# Designing a minibinder against Pseudomonas ZapA

The target is ZapA from Pseudomonas, a bacterial cell division protein that associates with FtsZ. Its binding site combines a largely hydrophobic helical surface, bordered by charged residues, with the exposed edge of a beta strand.

Target sequence: MNLDDGVEVFSILGNEYSVKAPPGEQQALRQAFGMLERTLAQTKRSHPTLIGDRLLVLAALNLCQRQVELSQGHAHAMDQCKSRIDALVSRCSDTQD

The starting design is a 63-residue minibinder with three helices and a short strand.

Starting sequence: MSEEFREKLRHGFTREEKERIARMIREVFSRAPDPPIGRAQSALLVLALMSPPGAEIEVPPLQ

Modelled complex:
């Protein structure tokens, strides 16, 4: 049963990407894409003027917050994800010389 | 959400900022309770954030 090589094409924000899953993990890849697509749609509805990498970063933050909530307590998870992104942005500003 | 982050949402993110965000994404999803889904989620996010259209990637194998 050699159905395919596990490569599947996904459209993310209008761009096509070829993604190969490890053997037996194609369903996990499709589930992950569905979660990303749903989160992108939700984020776009909340922020209709965002496009491109700005929309993607906000959707990624939302997914990361959800993942931390699954792994940790709710209040800590919300603060942790937001603080990490803010710190990453601020450190770039701090290093300007 | 900080005012600095809102400003970045208006004006975009530098490559270096996206690289730092990608590292955070990989770290967060490395702790996912369903490892194949977590690996796929981080791979798709990082791919979309960091790669040009038409890029080809392979999701990392099982740990």
């Amino acid at each position: 049963m050699n159905l395919d090589d596990g490569v599947e094409v996904f459209s993310i924000l209008g761009n096509e990407y070829s993604v190969k899953a490890p053997p037996g993990e194609q369903q996990a890849l499709r589930q992950a894409f569905g979660m990303l697509e749903r989160t992108l749609a939700q984020t776009k509805r909340s922020h209709p003027t965002l496009i491109g990498d700005r929309l993607l970063v906000l959707a990624a933050l939302n997914l990361c917050q959800r993942q931390v909530e699954l792994s940790q307590g709710h209040a800590h998870a919300m603060d942790q994800c937001k603080s990490r992104i803010d710190a990453l942005v601020s450190r770039c500003s701090d290093t300007q010389d | 959400m900080s005012e600095e982050f809102r400003e970045k949402l208006r004006h975009g993110f530098t490559r270096e900022e996206k690289e730092r965000i990608a590292r955070m994404i990989r770290e967060v999803f490395s702790r996912a309770p369903d490892p194949p889904i977590g690996r796929a989620q981080s791979a798709l996010l990082v791919l979309a954030l960091m790669s040009p259209p038409g890029a080809e990637i392979e999701v990392p194998p099982l740990q």

All structures and binding effects here are model predictions, and experiments might show something different. Each round mutates the binder and compares the result with the parent sequence, meaning the best design up to that point.

## Polar contacts and helix packing

What happens with E17->N + K18->R in the binder's second helix, where E17 rests against target C92 and K18 forms a salt bridge with target D53?

The pair is predicted to impair binding, so the parent sequence stays. R18 keeps the salt bridge, while N17 has no lasting contact with ZapA. Either mutation could be responsible, but preserving a charge pair does not guarantee an equivalent design.

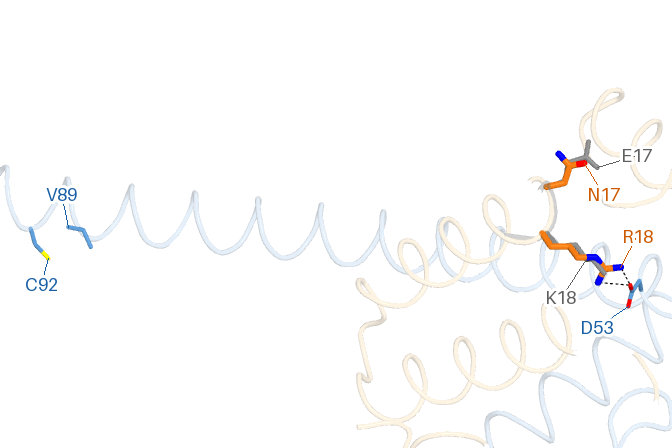
E17->N + K18->R near target D53, V89 and C92, with old side chains in gray, new ones in orange and target residues in blue. Throughout, dashed lines are the polar contacts of just the one model drawn; the text follows the consensus of the predictions, so the two can differ.

How does the binder respond to A32->I + R39->I + L44->E? Its loop residue A32 grazes target Q67, while in the third helix R39 pairs with target E25 and L44 sits against target L29, A32 and F33.

This variant is predicted to bind far more weakly and is dropped. No reliable bound arrangement emerges. Placing a carboxylate in a hydrophobic patch is a plausible cause, as is removing the salt bridge.

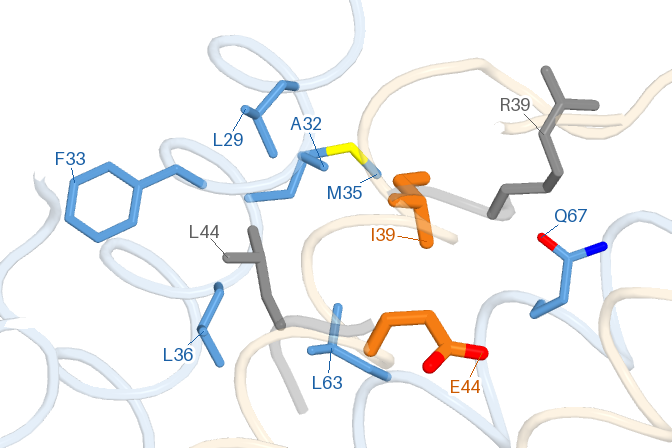
L44->E and R39->I, with the variant overlaid on the earlier design's pose, near target L29, A32, F33 and L36.

What about E4->D + A40->Y, given that E4 in the first helix hydrogen-bonds to target S90 and A40 in the third touches target L29?

The change is predicted to be neutral and is not kept. D4 retains its hydrogen bond. Y40 spreads over target A21, E25, A28 and L29 and hydrogen-bonds to E25. There appears to be room for a ring here, although the added contact brings no net gain.

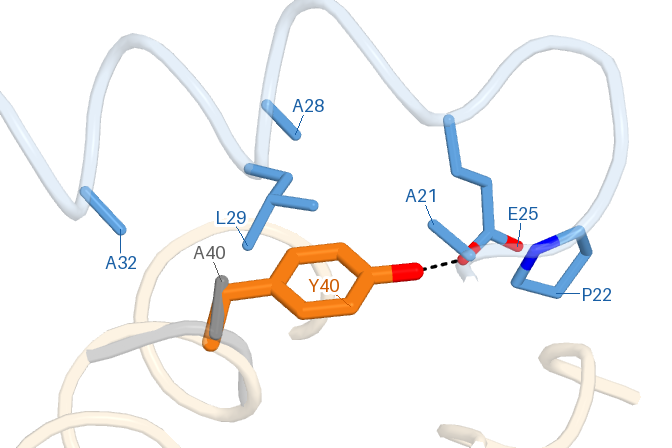
A40->Y beside target A21, E25, A28 and L29.

Where does F5->K + P36->A lead? F5, in the first helix, lies against target V57, L58 and I85, and P36 begins the third helix beside target E25.

It scores below the parent sequence and is set aside. A36 still touches target E25, but K5 finds no stable partner, and packing shifts elsewhere along the binder. Lysine is probably a poor match for the hydrophobic surface that phenylalanine covered.

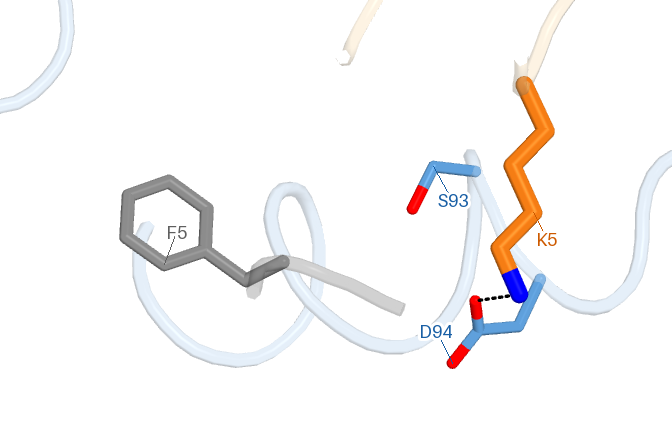
F5->K, with the old binder overlaid on the new pose, near target S93 and D94.

## The hydrophobic core

What is the effect of I25->M + L44->F, where I25 in the second helix contacts target C64 and L44 meets target L29, A32 and F33?

The combination is expected to reduce affinity and is rejected. M25 adds target A60, and F44 reaches target F10 and V19. Meanwhile, binder M24 loses target C64 and binder L45 loses target L63, suggesting that the new side chains disturb neighboring packing.

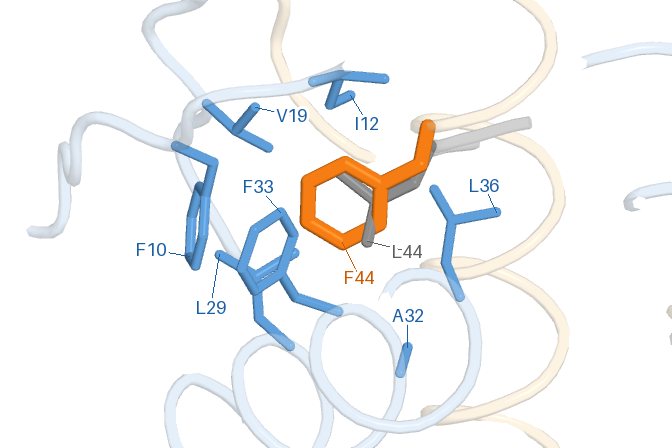
L44->F among target F10, V19, L29, A32 and F33.

How does E27->D + V28->A + L44->F fare? In the second helix, E27 forms a salt bridge with target R84 and V28 contacts target C64, Q67 and V68, while L44 occupies its hydrophobic patch.

The trio is predicted to be deleterious, leaving the parent sequence in place. D27 keeps the salt bridge, but A28 retains only target C64. F44 extends to target F10, I12 and L36. Lost packing at position 28 may matter, and the ring at 44 again adds contacts in a design that scores lower.

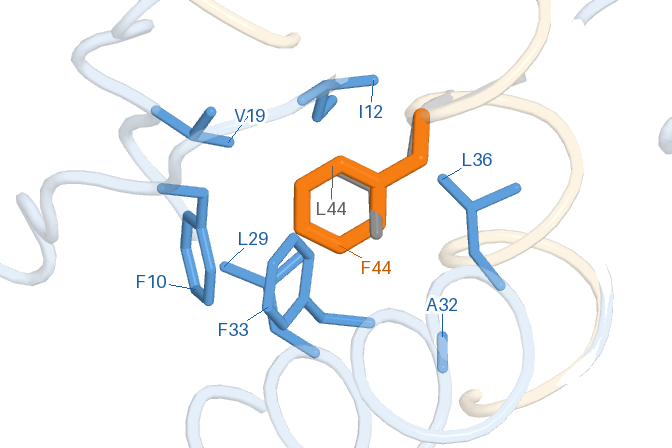
L44->F surrounded by target F10, I12, L29, A32, F33 and L36.

What follows from M24->S + L45->A, when M24 in the second helix covers target C64, R84 and I85, and L45 in the third covers target A60 and L63?

Affinity is expected to drop sharply, and the variant is discarded. S24 makes no persistent contact, and A45 only brushes target L56 and A60. Shortening both side chains probably leaves hydrophobic surface poorly filled, though their separate costs are unknown.

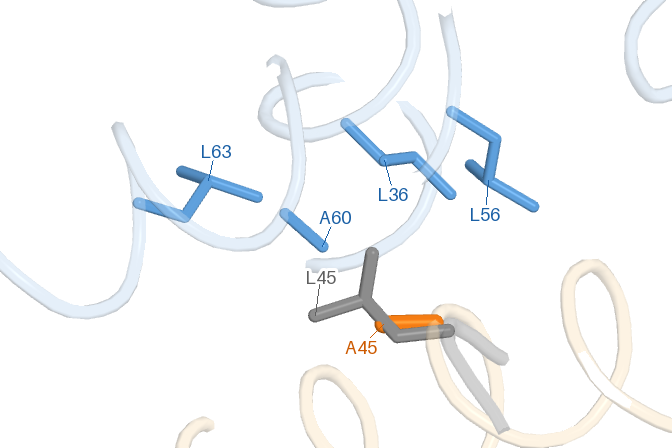
L45->A facing target L36, L56, A60 and L63.

What comes of L44->Y + P60->L, which replaces the leucine against target L29, A32 and F33 and a tail proline that skims target P22?

The result is predicted to bind more weakly and is not adopted. Y44 adds target F10, I12 and L36 and hydrogen-bonds to the backbone of target L29, while L60 only grazes target K20. Every aromatic variant at 44 scores lower, which suggests leucine fits better, although each carries other mutations too.

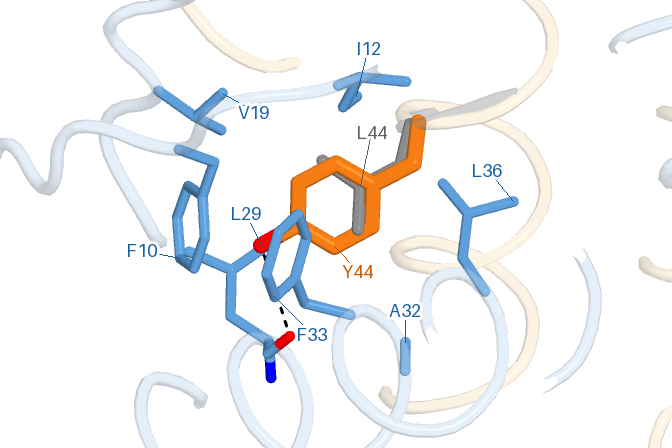
L44->Y amid target F10, I12, L29, A32, F33 and L36.

## Side chains flanking the core

How does F13->W + I37->L compare? F13, in the loop after the first helix, rests on target R54 and V57, and I37 in the third helix touches target A28 and Q31.

The two designs score about level, so the parent sequence remains. W13 keeps the same partners, and L37 shifts to target Q31, A32 and M35. Both mutations preserve the character of the side chain, which may be why they are tolerated.

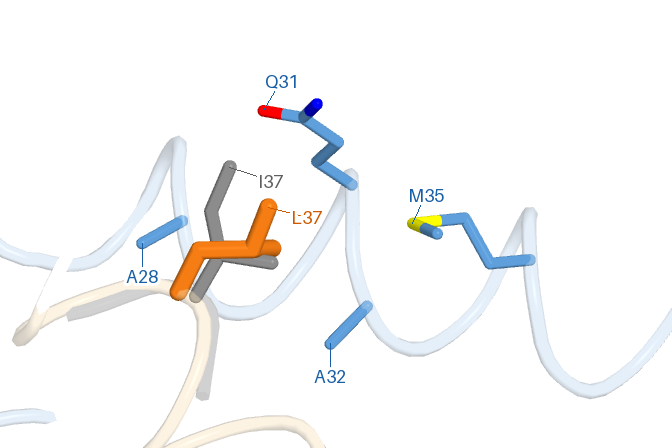
I37->L next to target A28, Q31, A32 and M35.

What does R31->Y + P36->K do, with R31 in the second helix only just reaching target Q67 and S71, and P36 touching target E25?

Predicted affinity is essentially unchanged, and neither mutation is retained. Y31 remains marginal, and K36 lies against target E25 without forming a salt bridge. Binder Q41 trades its contact with target M35 for a hydrogen bond to the backbone of target A32. Positions 31 and 36 seem permissive.

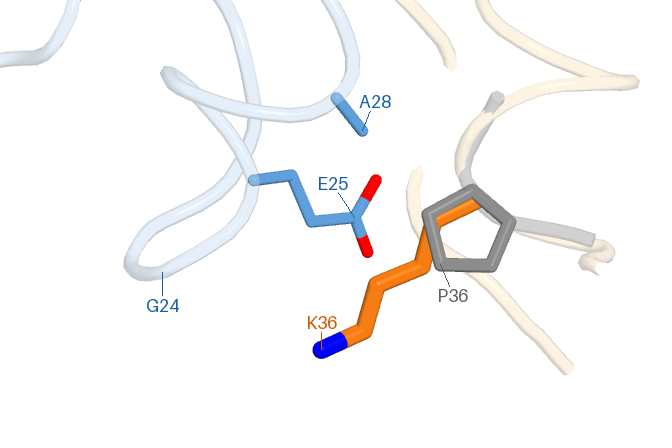
P36->K alongside target G24, E25 and A28.

And F13->L + R39->L, which alters the ring on target R54 and V57 and the arginine paired with target E25?

This pair is predicted to be strongly deleterious and is dropped. The model cannot place the binder with confidence. Both variants lacking R39 behave this way, pointing to its salt bridge as a possible anchor, but losing the ring at 13 could also contribute.

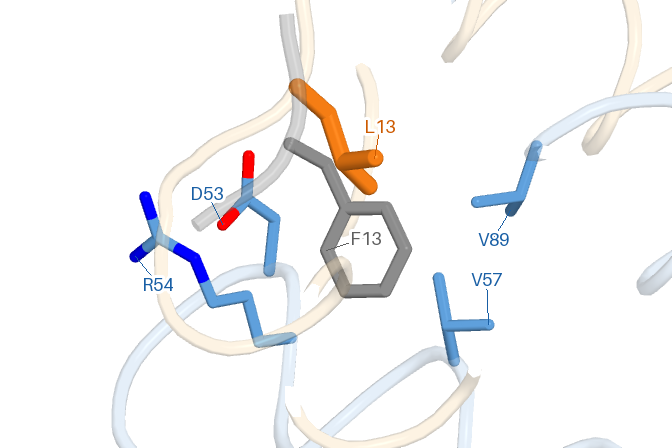
F13->L near target D53, R54, V57 and V89.

What results from F5->L + Q41->M, where F5 contacts target V57, L58 and I85, and Q41 in the third helix lies against target A32 and M35?

The pair is expected to enhance affinity, and it becomes the parent sequence. L5 settles against target L61, and M41 keeps glutamine's partners while adding target L63. Methionine plausibly suits this nonpolar surface better than an amide does. Leucine, unlike the earlier lysine, keeps position 5 hydrophobic. Neither mutation can be credited alone.

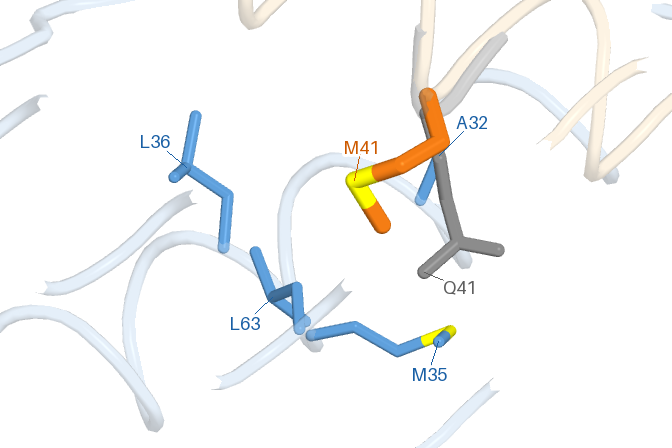
Q41->M beside target A32, M35, L36 and L63.

## The helices and their adjoining loops

How does the parent sequence take L9->W + F29->Y? L9 in the first helix touches target L50, R54 and L58, and F29 in the second touches target L63, C64 and Q67.

The variant scores below it and is set aside. W9 exchanges target L58 for C92. Y29 hydrogen-bonds to the backbone of target L63 but, of its former packing partners, keeps only target Q67. The new hydrogen bond may not repay the lost hydrophobic contact.

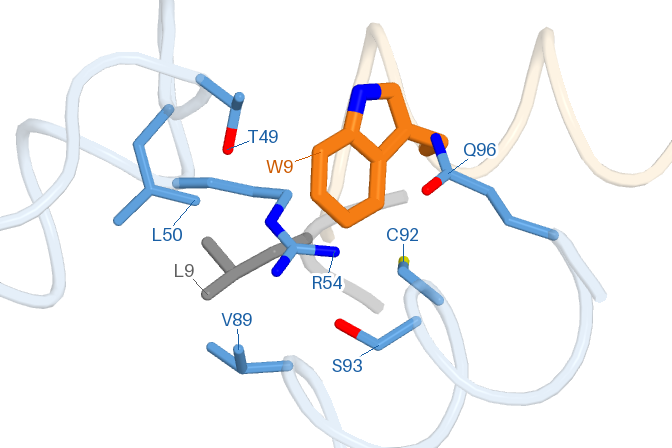
L9->W, with the old binder overlaid on the new pose, near target L50, R54 and C92.

What about E16->K + P60->A, at a second-helix position that brushes target C92 and a tail position that brushes target P22?

The effect is predicted to be neutral, and the parent sequence stands. K16 has no consistent contact, and A60 still skims target P22. Even a charge reversal passes quietly, probably because both positions are peripheral.

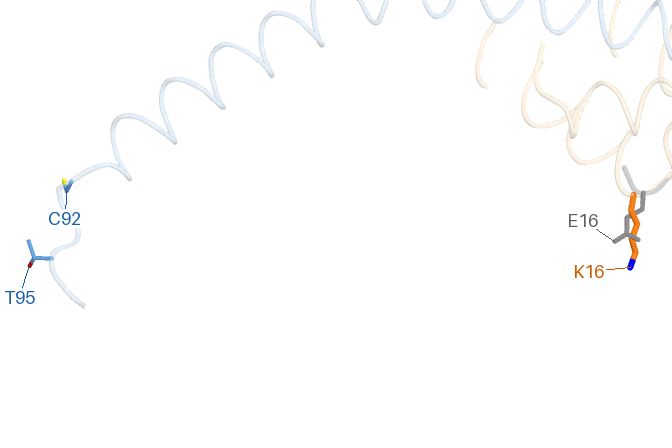
E16->K near target C92 and T95.

What is the outcome of F29->Y + P52->F, with F29 against target L63, C64 and Q67, and loop residue P52 lightly touching target Y17?

These mutations are predicted to impair binding severely and are rejected. No dependable pose is found. Y29 now appears in two lower-scoring designs, so its hydroxyl may be unwelcome. Replacing the proline could also unsettle the loop leading into the binder's strand.

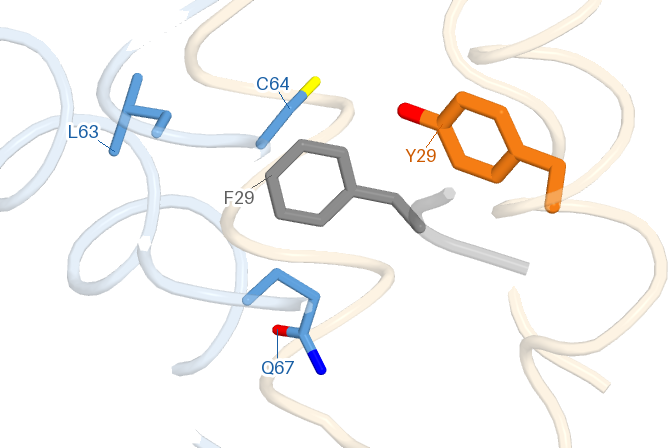
F29->Y, with the variant overlaid on the earlier design's pose, by target L63, C64 and Q67.

How does A40->R + A48->N turn out? Both alanines lie in the third helix, A40 against target L29 and A48 against target I12 and L56.

The variant scores far below the parent sequence and is discarded. R40 gains a salt bridge with target E25, while binder P36 loses contact with that residue. N48 touches target I12, Y17 and L56. Since position 40 accommodated tyrosine, the polar amide in hydrophobic surroundings at 48 is the likelier problem, though arginine is not cleared.

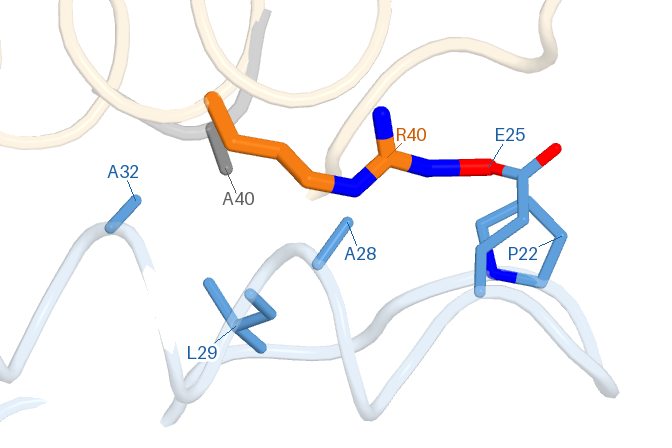
A40->R near target E25, A28 and L29.

## The strand edge and helix surfaces

What happens with E56->R + L62->A, where E56 in the binder's strand rests on target S18 and L62 in the tail has no regular contact?

The design is predicted to bind more tightly and takes over as the parent sequence. R56 still rests on target S18, and A62 just reaches target E25. These contacts do not explain the gain.

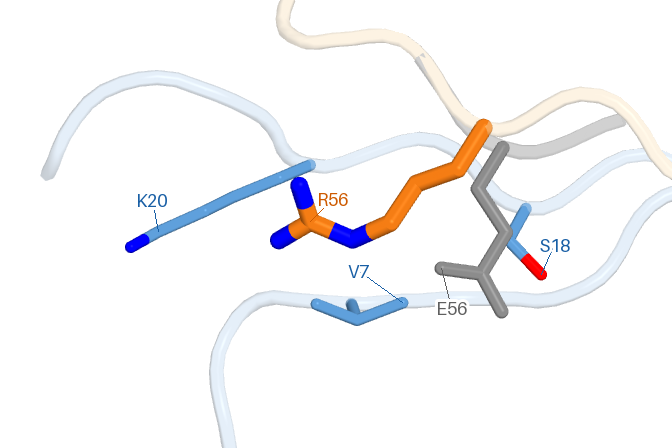
E56->R beside target V7, S18 and K20.

Where does E17->D + V28->T + L47->G leave the design? E17 has no stable contact in this parent sequence, V28 touches target C64, Q67 and V68, and L47 in the third helix lies on target Y17.

The combination is predicted to improve binding and is carried forward. D17 stays clear of the target, T28 keeps target C64 and Q67, and G47 hardly reaches target Y17. Elsewhere, binder L44 gains target V19 and binder A48 gains target Y17, while binder E58 loses target K20. Removing bulk at 47 may let the helix settle closer, and threonine preserves the branched shape that alanine lacked at 28. The individual contributions remain unresolved.

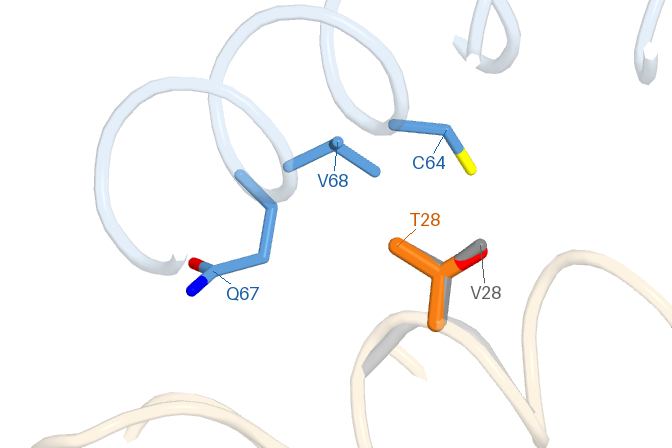
V28->T, with the old binder overlaid on the new pose, near target C64, Q67 and V68.

## What ZapA wants from a binder

The best design carries F5->L + E17->D + V28->T + Q41->M + L47->G + E56->R + L62->A. It scores far above the starting design, and its interface is predicted with confidence.

Final sequence: MSEELREKLRHGFTREDKERIARMIRETFSRAPDPPIGRAMSALLVGALMSPPGARIEVPPAQ

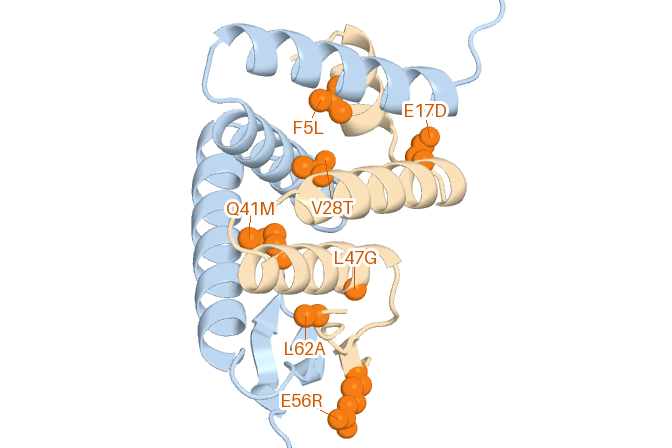
The whole final complex, with the target in pale blue, the binder in pale orange and side chains that differ from the start as orange spheres.

The predictions favor a well-fitted hydrophobic core. On the binder's third helix, that means leucine at 44 against target L29, A32 and F33, leucine at 45 against target A60 and L63, methionine at 41 and a small nonpolar residue at 48. On the second helix, they favor M24, I25 and F29 around target C64, with a branched side chain at 28. Leucines at 5 and 9 and an aromatic ring at 13 extend the contact.

Around this core, the favored design keeps salt bridges from binder R39 to target E25 and from binder K18 to target D53. Binder G54, A55, I57 and V59 form backbone hydrogen bonds along target E16, S18 and K20, a pairing retained throughout the accepted designs but never tested directly.

The predictions argue against charge or aromatic rings at binder position 44, lysine at 5, tyrosine at 29, asparagine at 48, shrinking 24 and 45 together, and removing R39. Because mutations always come in groups, each warning is an inference. Across these rounds, additional contacts alone do not raise predicted affinity, and side chains that match the local shape and polarity tend to fare best.